Mutating a minibinder against a ParE toxin

The target was the ParE toxin of a type II parDE toxin-antitoxin system from Opitutae. The site lay mainly across two of its helices, with a strand and a loop alongside.

Target sequence: MRIILRREAEIELIAAAQYYESIRPGLGAAFLNEAENAFGALVQFPAQWRVIQANVRRGLLRRFPYAFYYWEKIPREELEILSISHSKRHPLYWISRHES

Starting 93-residue minibinder: SEEEEAINAAEDAATRAGGPGVPTWKDKMKFLKQFYLMISKLMQSGDPEKDAKKIVAFLKKKKAQGHRHSVIKKALKITEEQYKKQLAKLAAQ

A model of the two together, with the target as the first chain:
Amino acid sequence: MRIILRREAEIELIAAAQYYESIRPGLGAAFLNEAENAFGALVQFPAQWRVIQANVRRGLLRRFPYAFYYWEKIPREELEILSISHSKRHPLYWISRHES
Amino acid sequence: SEEEEAINAAEDAATRAGGPGVPTWKDKMKFLKQFYLMISKLMQSGDPEKDAKKIVAFLKKKKAQGHRHSVIKKALKITEEQYKKQLAKLAAQ
């Protein structure tokens, strides 16, 4: 099982890390470390977070008010991270990224 | 310099995924973490305007070197734009 960062999610990760770094030195790296740990946990337990729409699941970071959205690409054995955003953002803002 | 060494190490991590291919998600996260740790080192003076100017100058220099991987290009672009915005806000106050 491997993780794929959708292009938009990669941009959102960078934007969030830069936002936190602008608040306090080192906070951007701390955000990224927690996101990396959360994504790494998906390799072991891909179904740990509930499905919220279609086959997409919503996970939460522990120390940052951010949600990430992902789905499993079967049979490719891939988990794609569609988005990561502040948890108060509309929970389906990413839906157009999931349309084939 | 120490900053240049950190950037070079982050670039090496991003390219380690087997030659000129696409870096793994872990390589990307490792680069991004090292990149923002380097940015934090540039914020040593405690003066937000002076630190932001130093960061923008450094990022302009790194952008001019050219980079192959999109995660590096995005990190440089987004971070420079944000600190330029910060400088513009400070000048308007």

All structures and binding outcomes below came from computation, and none was measured. Each round made one mutation in the current lead, the best design up to that point, beginning with the starting minibinder.

Round 1. I78T was predicted to be binding-neutral. In binder helix 4, I78 had packed against target I14, whereas threonine only grazed target I14 and Q18. Binder N8 picked up hydrogen bonds to target R7, which may have offset the lost packing. The lead was unchanged.

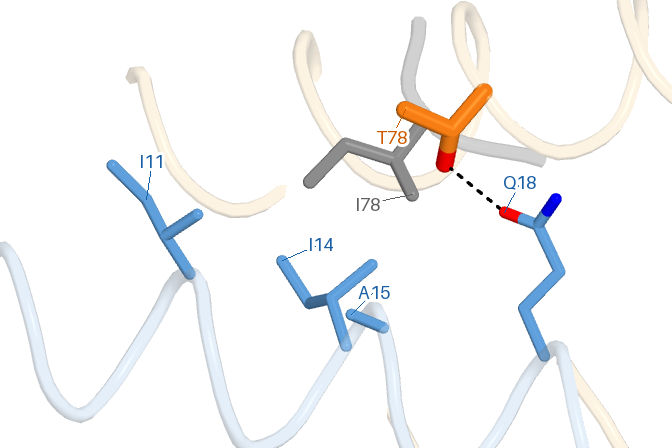
I78T beside target I14 and Q18, with the old side chain gray, the new one orange and target residues blue. Dashes in these pictures mark polar contacts in a single prediction; the text counts only contacts that most of the models share.

Round 2. T79M gave a worse binder in the prediction. The helix 4 threonine had rested against target Q18, but the longer methionine scarcely reached it, and binder S40 lost its backbone hydrogen bond to target E21. A compact side chain may fit better here, and T79 stayed.

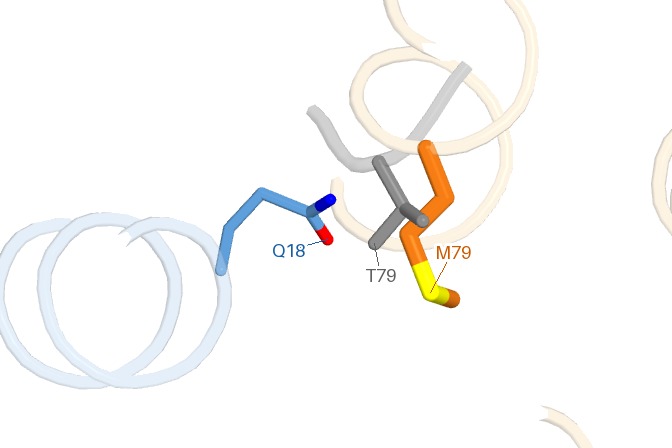
T79M beside target Q18.

Round 3. With V71R in place, the modelled binder fell far short of the current lead. Valine in helix 4 had packed on target E10. Arginine might have paired with that acid, but it only brushed target E10 and I14, suggesting that close packing mattered more than an available charge. V71 was kept.

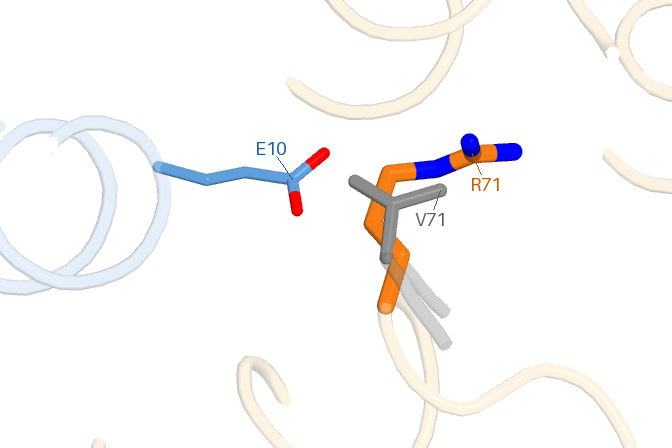
V71R beside target E10.

Round 4. I39R was predicted to reduce affinity sharply. Both old and new side chains, in binder helix 2, made only glancing contact with target E21. The pose shifted, however, and binder W25, M29 and K33 lost packing on target G40, A35 and N33 respectively. Isoleucine, which was retained, may have supported the binder's own fold.

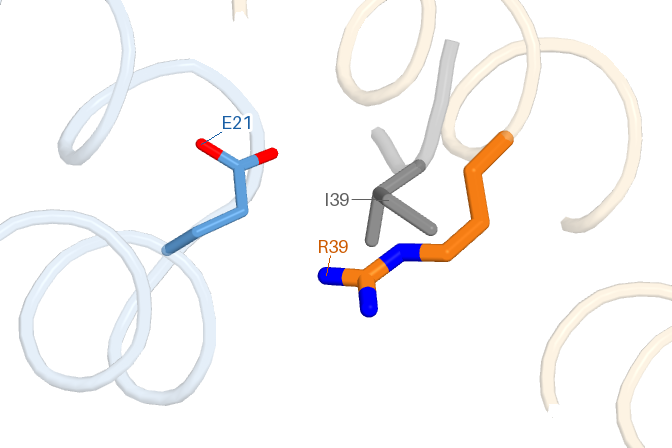
I39R beside target E21.

Round 5. Against the current lead, K33W was predicted to leave a far poorer binder. The helix 2 lysine had packed on target L32 and N33, hydrogen-bonded to the latter and formed a salt bridge with target E36. In a shifted pose, tryptophan lay across target A17, Q18, E21, G28, A29 and L32. That broad contact apparently could not replace the polar anchors, and the mutation was dropped.

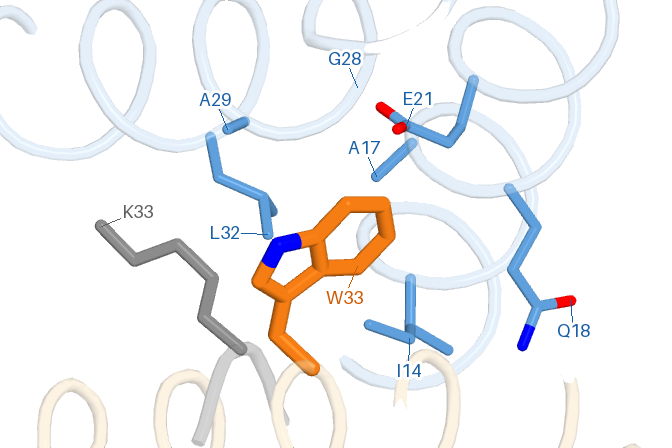
K33W near target A17, Q18, E21 and L32, with the old binder overlaid on the new pose.

Round 6. The I78K variant, modelled with the target, seemed a weaker binder. Lysine gave up the packing on target I14 and merely skimmed target Q18, while binder L32 lost contact with target L32. A flexible, charged side chain probably suited this greasy patch less than branched isoleucine or threonine did. I78 remained.

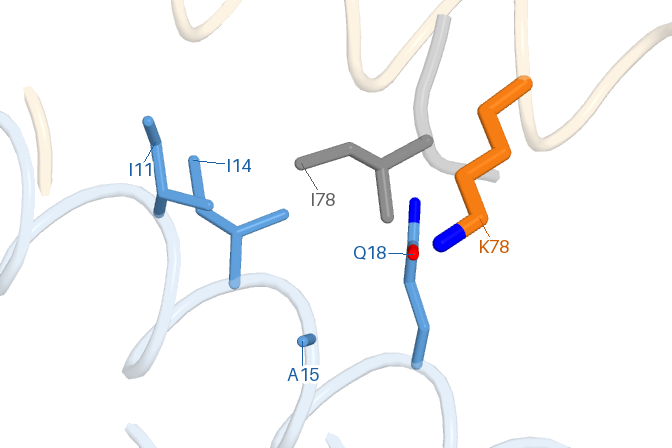
I78K beside target I14 and Q18.

Round 7. K26H was a large predicted loss for binding. In helix 2, histidine made a hydrogen bond to target E36, which the lysine had hardly touched. The pose moved, though, and the neighboring binder W25 lost packing on target E36 and G40. The new bond seemed to come at the cost of the tryptophan's fit, so K26 stayed.

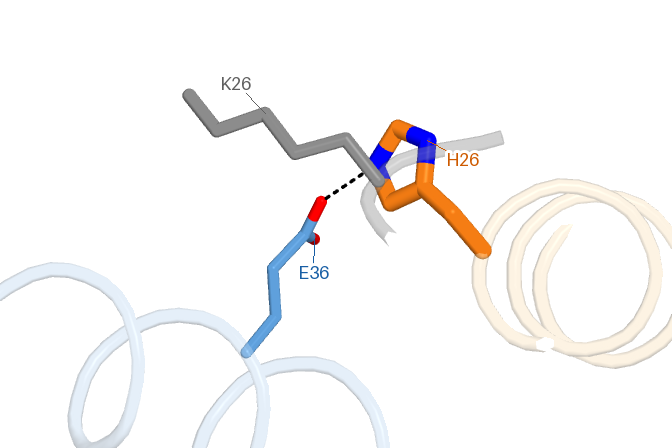
K26H beside target E36.

Round 8. A75D gave a much worse binder by computation. The helix 4 alanine had sat at the edge of contact with target I14, and with aspartate no reliable pose emerged. An acid was plausibly ill suited to a tight spot near that hydrophobic residue and target E10. The lead kept its alanine.

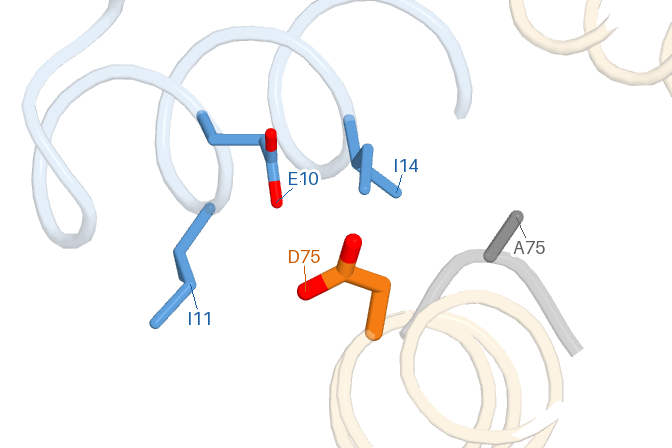
A75D near target E10, I11 and I14, with the variant overlaid on the lead's pose.

Round 9. With Y83N in place, the binder was predicted to underperform the current lead. The helix 4 tyrosine had both packed on target Q18 and hydrogen-bonded to it. Asparagine, though polar, was probably too short to do either well, and it was not adopted.

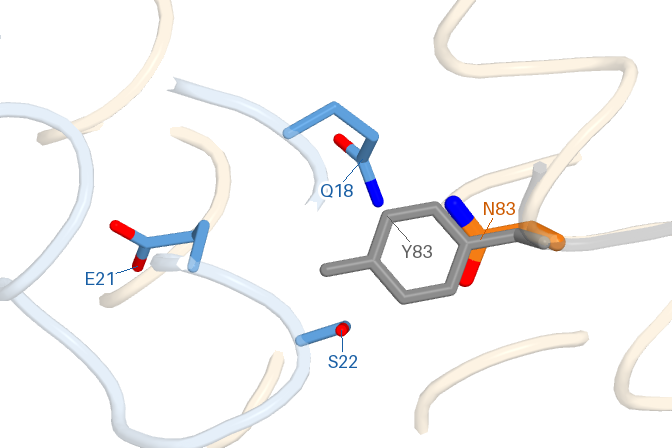
Y83N near target Q18, E21 and S22.

Round 10. S70A was predicted to enhance affinity. Serine in helix 4 had only grazed target E10, and alanine had no steady target contact. The gains came in binder helix 1, where N8 packed on target R7, D12 formed a salt bridge with that arginine, and the R16 backbone hydrogen-bonded to target R2. Binder K74 and Y83 lost packing on target I11 and Q18. Alanine favors helices and may have helped indirectly by steadying the binder. This variant became the current lead.

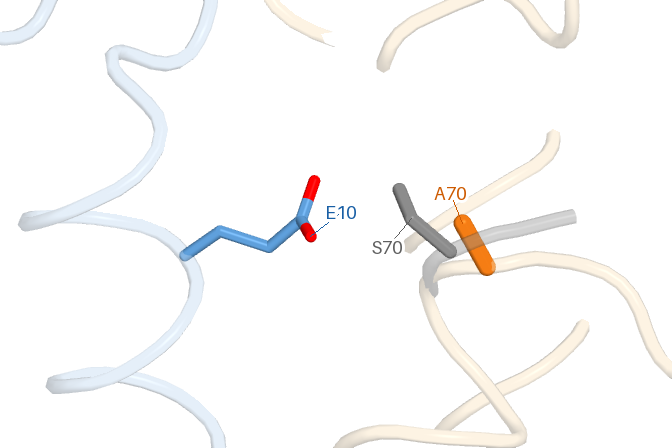
S70A beside target E10.

Round 11. Against the new lead, D12A was predicted to leave a much poorer binder. Alanine removed the salt bridge to target R7, and the contacts of binder N8 with target R7 and binder R16 with target R2 vanished too. The charge pair appeared to hold helix 1 against the target, and D12 was retained.

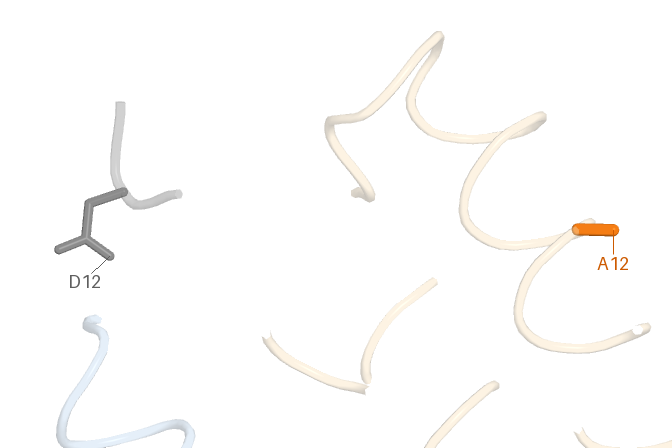
D12A, with the old binder overlaid on the new pose and no target residue close enough to be drawn.

Round 12. The M29E variant, modelled in complex, seemed a far weaker binder. The helix 2 methionine had packed among target L13, L32, A35 and E36, whereas glutamate yielded no trustworthy pose. Burying a negative charge in a mostly hydrophobic pocket, beside another acid, was the likely problem. M29 stayed.

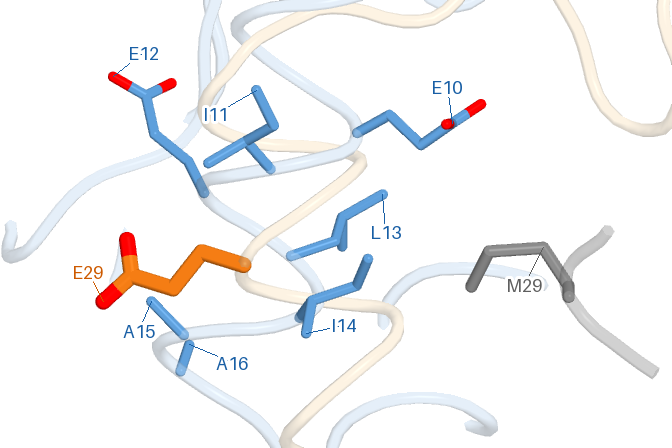
M29E near target E10, L13 and I14, with the variant overlaid on the lead's pose.

Round 13. K26F was predicted to be a heavy loss for binding. Phenylalanine packed on target E36, but the pose shifted, binder W25 lost its own contact with that residue, and binder N8 and D12 parted from target R7. As with histidine, a ring here seemed to engage the target at W25's expense. The lead was unchanged.

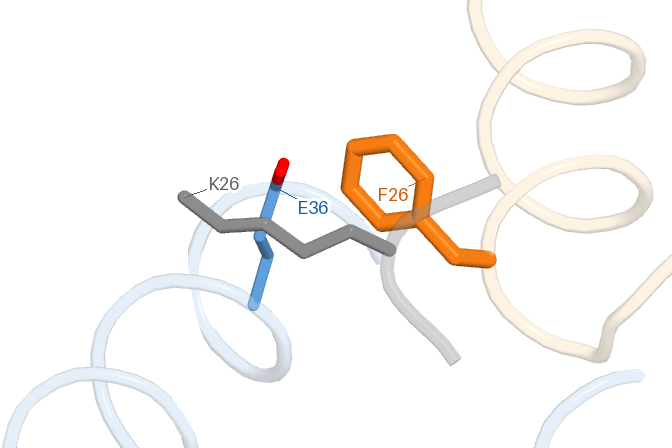
K26F beside target E36.

Round 14. M29A gave a far worse predicted binder. Alanine only skirted target L32 and E36 and no longer reached target L13 or A35. Taken with the glutamate result, this suggested that the pocket needed nonpolar bulk, and that merely avoiding charge was not enough. Methionine was kept.

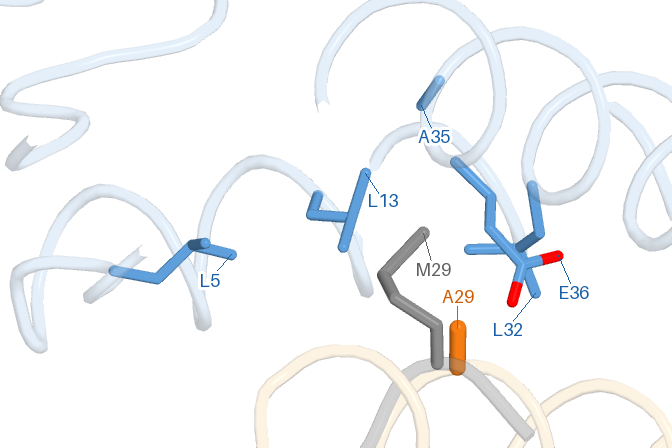
M29A near target L13, L32, A35 and E36.

Round 15. With K33R in place, the binder was computed to trail the current lead by a wide margin. Arginine preserved the packing on target L32 and N33 and the salt bridge to target E36, but lost the hydrogen bond to target N33. Helix 1 also lost contacts with target R7 and R2. Lysine's particular geometry seemed to matter beyond its charge, and K33 remained.

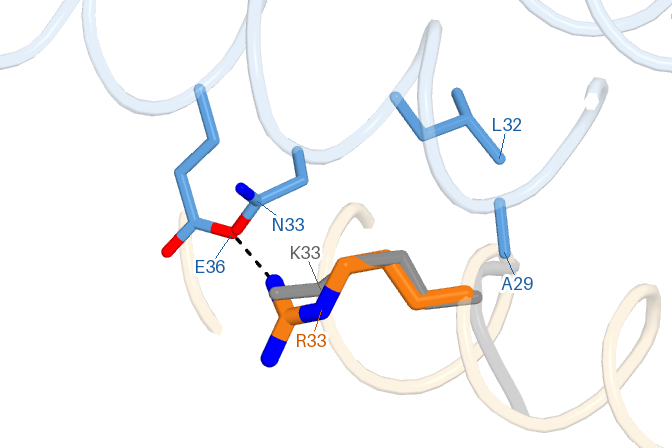
K33R near target L32, N33 and E36.

Round 16. A9E was predicted to be affinity-enhancing. Neither side chain at this helix 1 position touched the target consistently, and no other contacts changed, so the contacts did not explain the gain. Longer-range attraction to target R2 and R7 was one possibility. The variant became the current lead, carrying S70A as well.

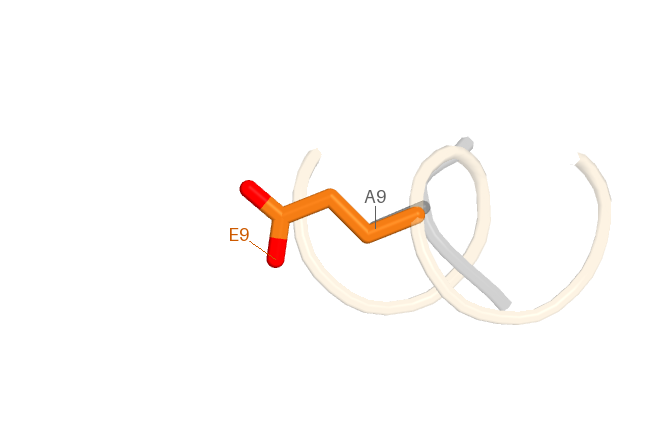
A9E, with no target residue close enough to be drawn.

Round 17. Against the current lead, N8D was predicted to leave binding about the same. Aspartate kept the asparagine's packing on target R7 and added a salt bridge to it. Binder D12 already paired with that arginine, so a second acid may have had little to add. The mutation was not carried forward.

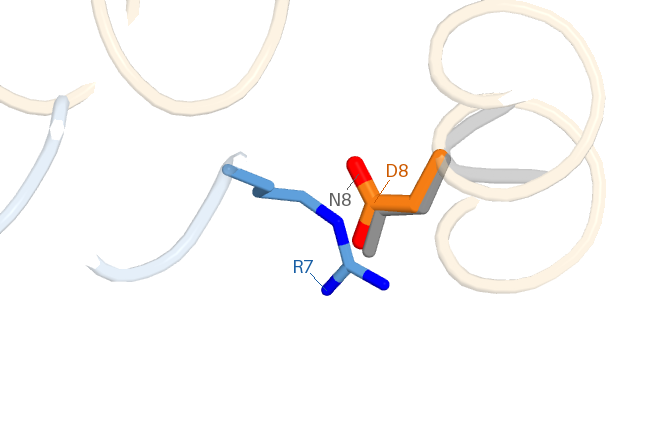
N8D beside target R7.

Round 18. The modelled I78A variant seemed a much weaker binder. In this lead, isoleucine had packed on target I14 and Q18, while alanine barely reached target I14. Binder K28, M29 and Y36 also lost packing on target L5, L13 and I14 respectively. With threonine tolerated in an earlier lead and lysine disfavored, the position appeared to want an uncharged, branched side chain. I78 stayed.

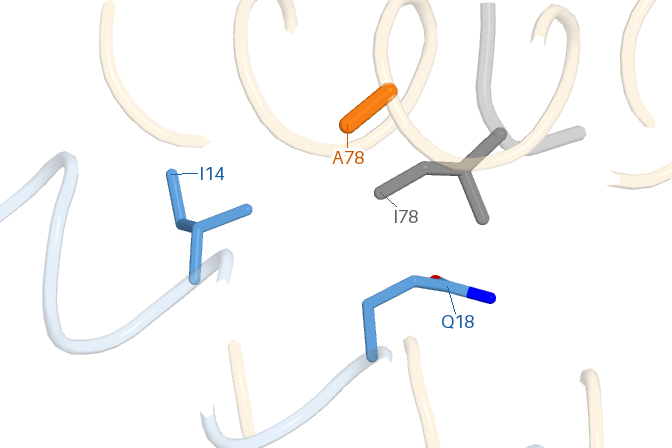
I78A beside target I14 and Q18.

Round 19. R16S was a large predicted loss for binding. The backbone hydrogen bonds from binder T15 and R16 to target R2 disappeared, as did the contacts of binder N8 and D12 with target R7. Serine has the same backbone atoms but favors helices less, so it may have unsettled this end of helix 1. R16 was retained.

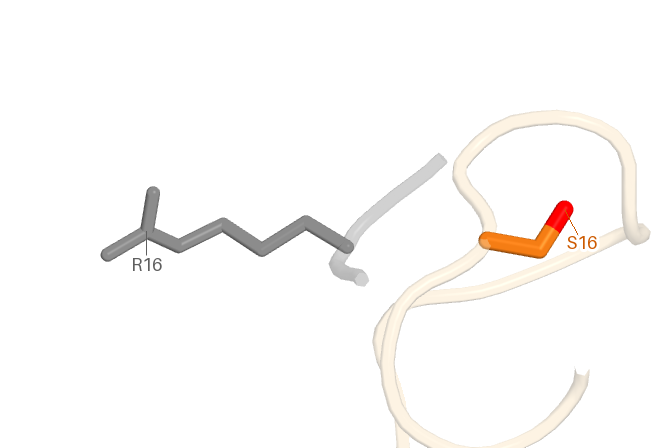
R16S, with the old binder overlaid on the new pose and no target residue close enough to be drawn.

The best design overall carried S70A and A9E. It had a confidently modelled interface and was predicted to bind far better than the start.

Final sequence: SEEEEAINEAEDAATRAGGPGVPTWKDKMKFLKQFYLMISKLMQSGDPEKDAKKIVAFLKKKKAQGHRHAVIKKALKITEEQYKKQLAKLAAQ

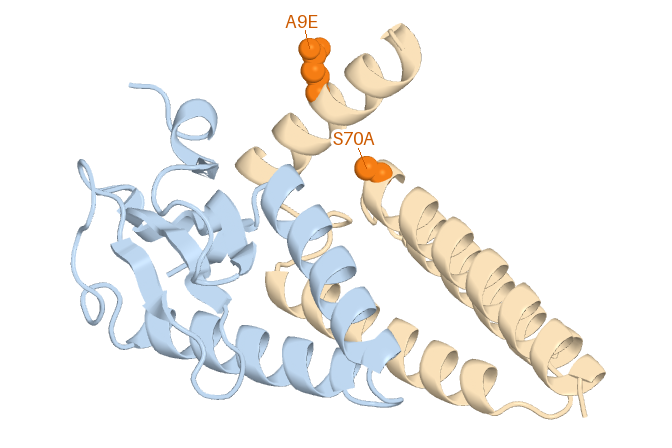
The final complex, with the target pale blue, the binder pale orange and the side chains that differ from the start as orange spheres.

The predictions favored an interface built around binder helix 2. It needed a long hydrophobic side chain at position 29, among target L13, L32 and A35, and lysine at 33 to engage target N33 and E36. Binder W25, K28, L32 and Y36 also made central contacts, from target I3 and L5 across to target E10, I14 and Q18, though none was mutated.

On either side, the models favored an acid at binder position 12 facing target R7, arginine at 16, valine at 71 against target E10, alanine at 75 and a branched, uncharged residue at 78 over target I14. Both predicted gains, alanine at 70 and glutamate at 9, came from side chains with no steady target contact.

The predictions argued against acids at binder positions 29 and 75, long basic residues at 39, 71 and 78, rings at 26 and 33, and trimming 29 or 78 to alanine. A new contact did not ensure better predicted binding, especially when it came with a shifted pose.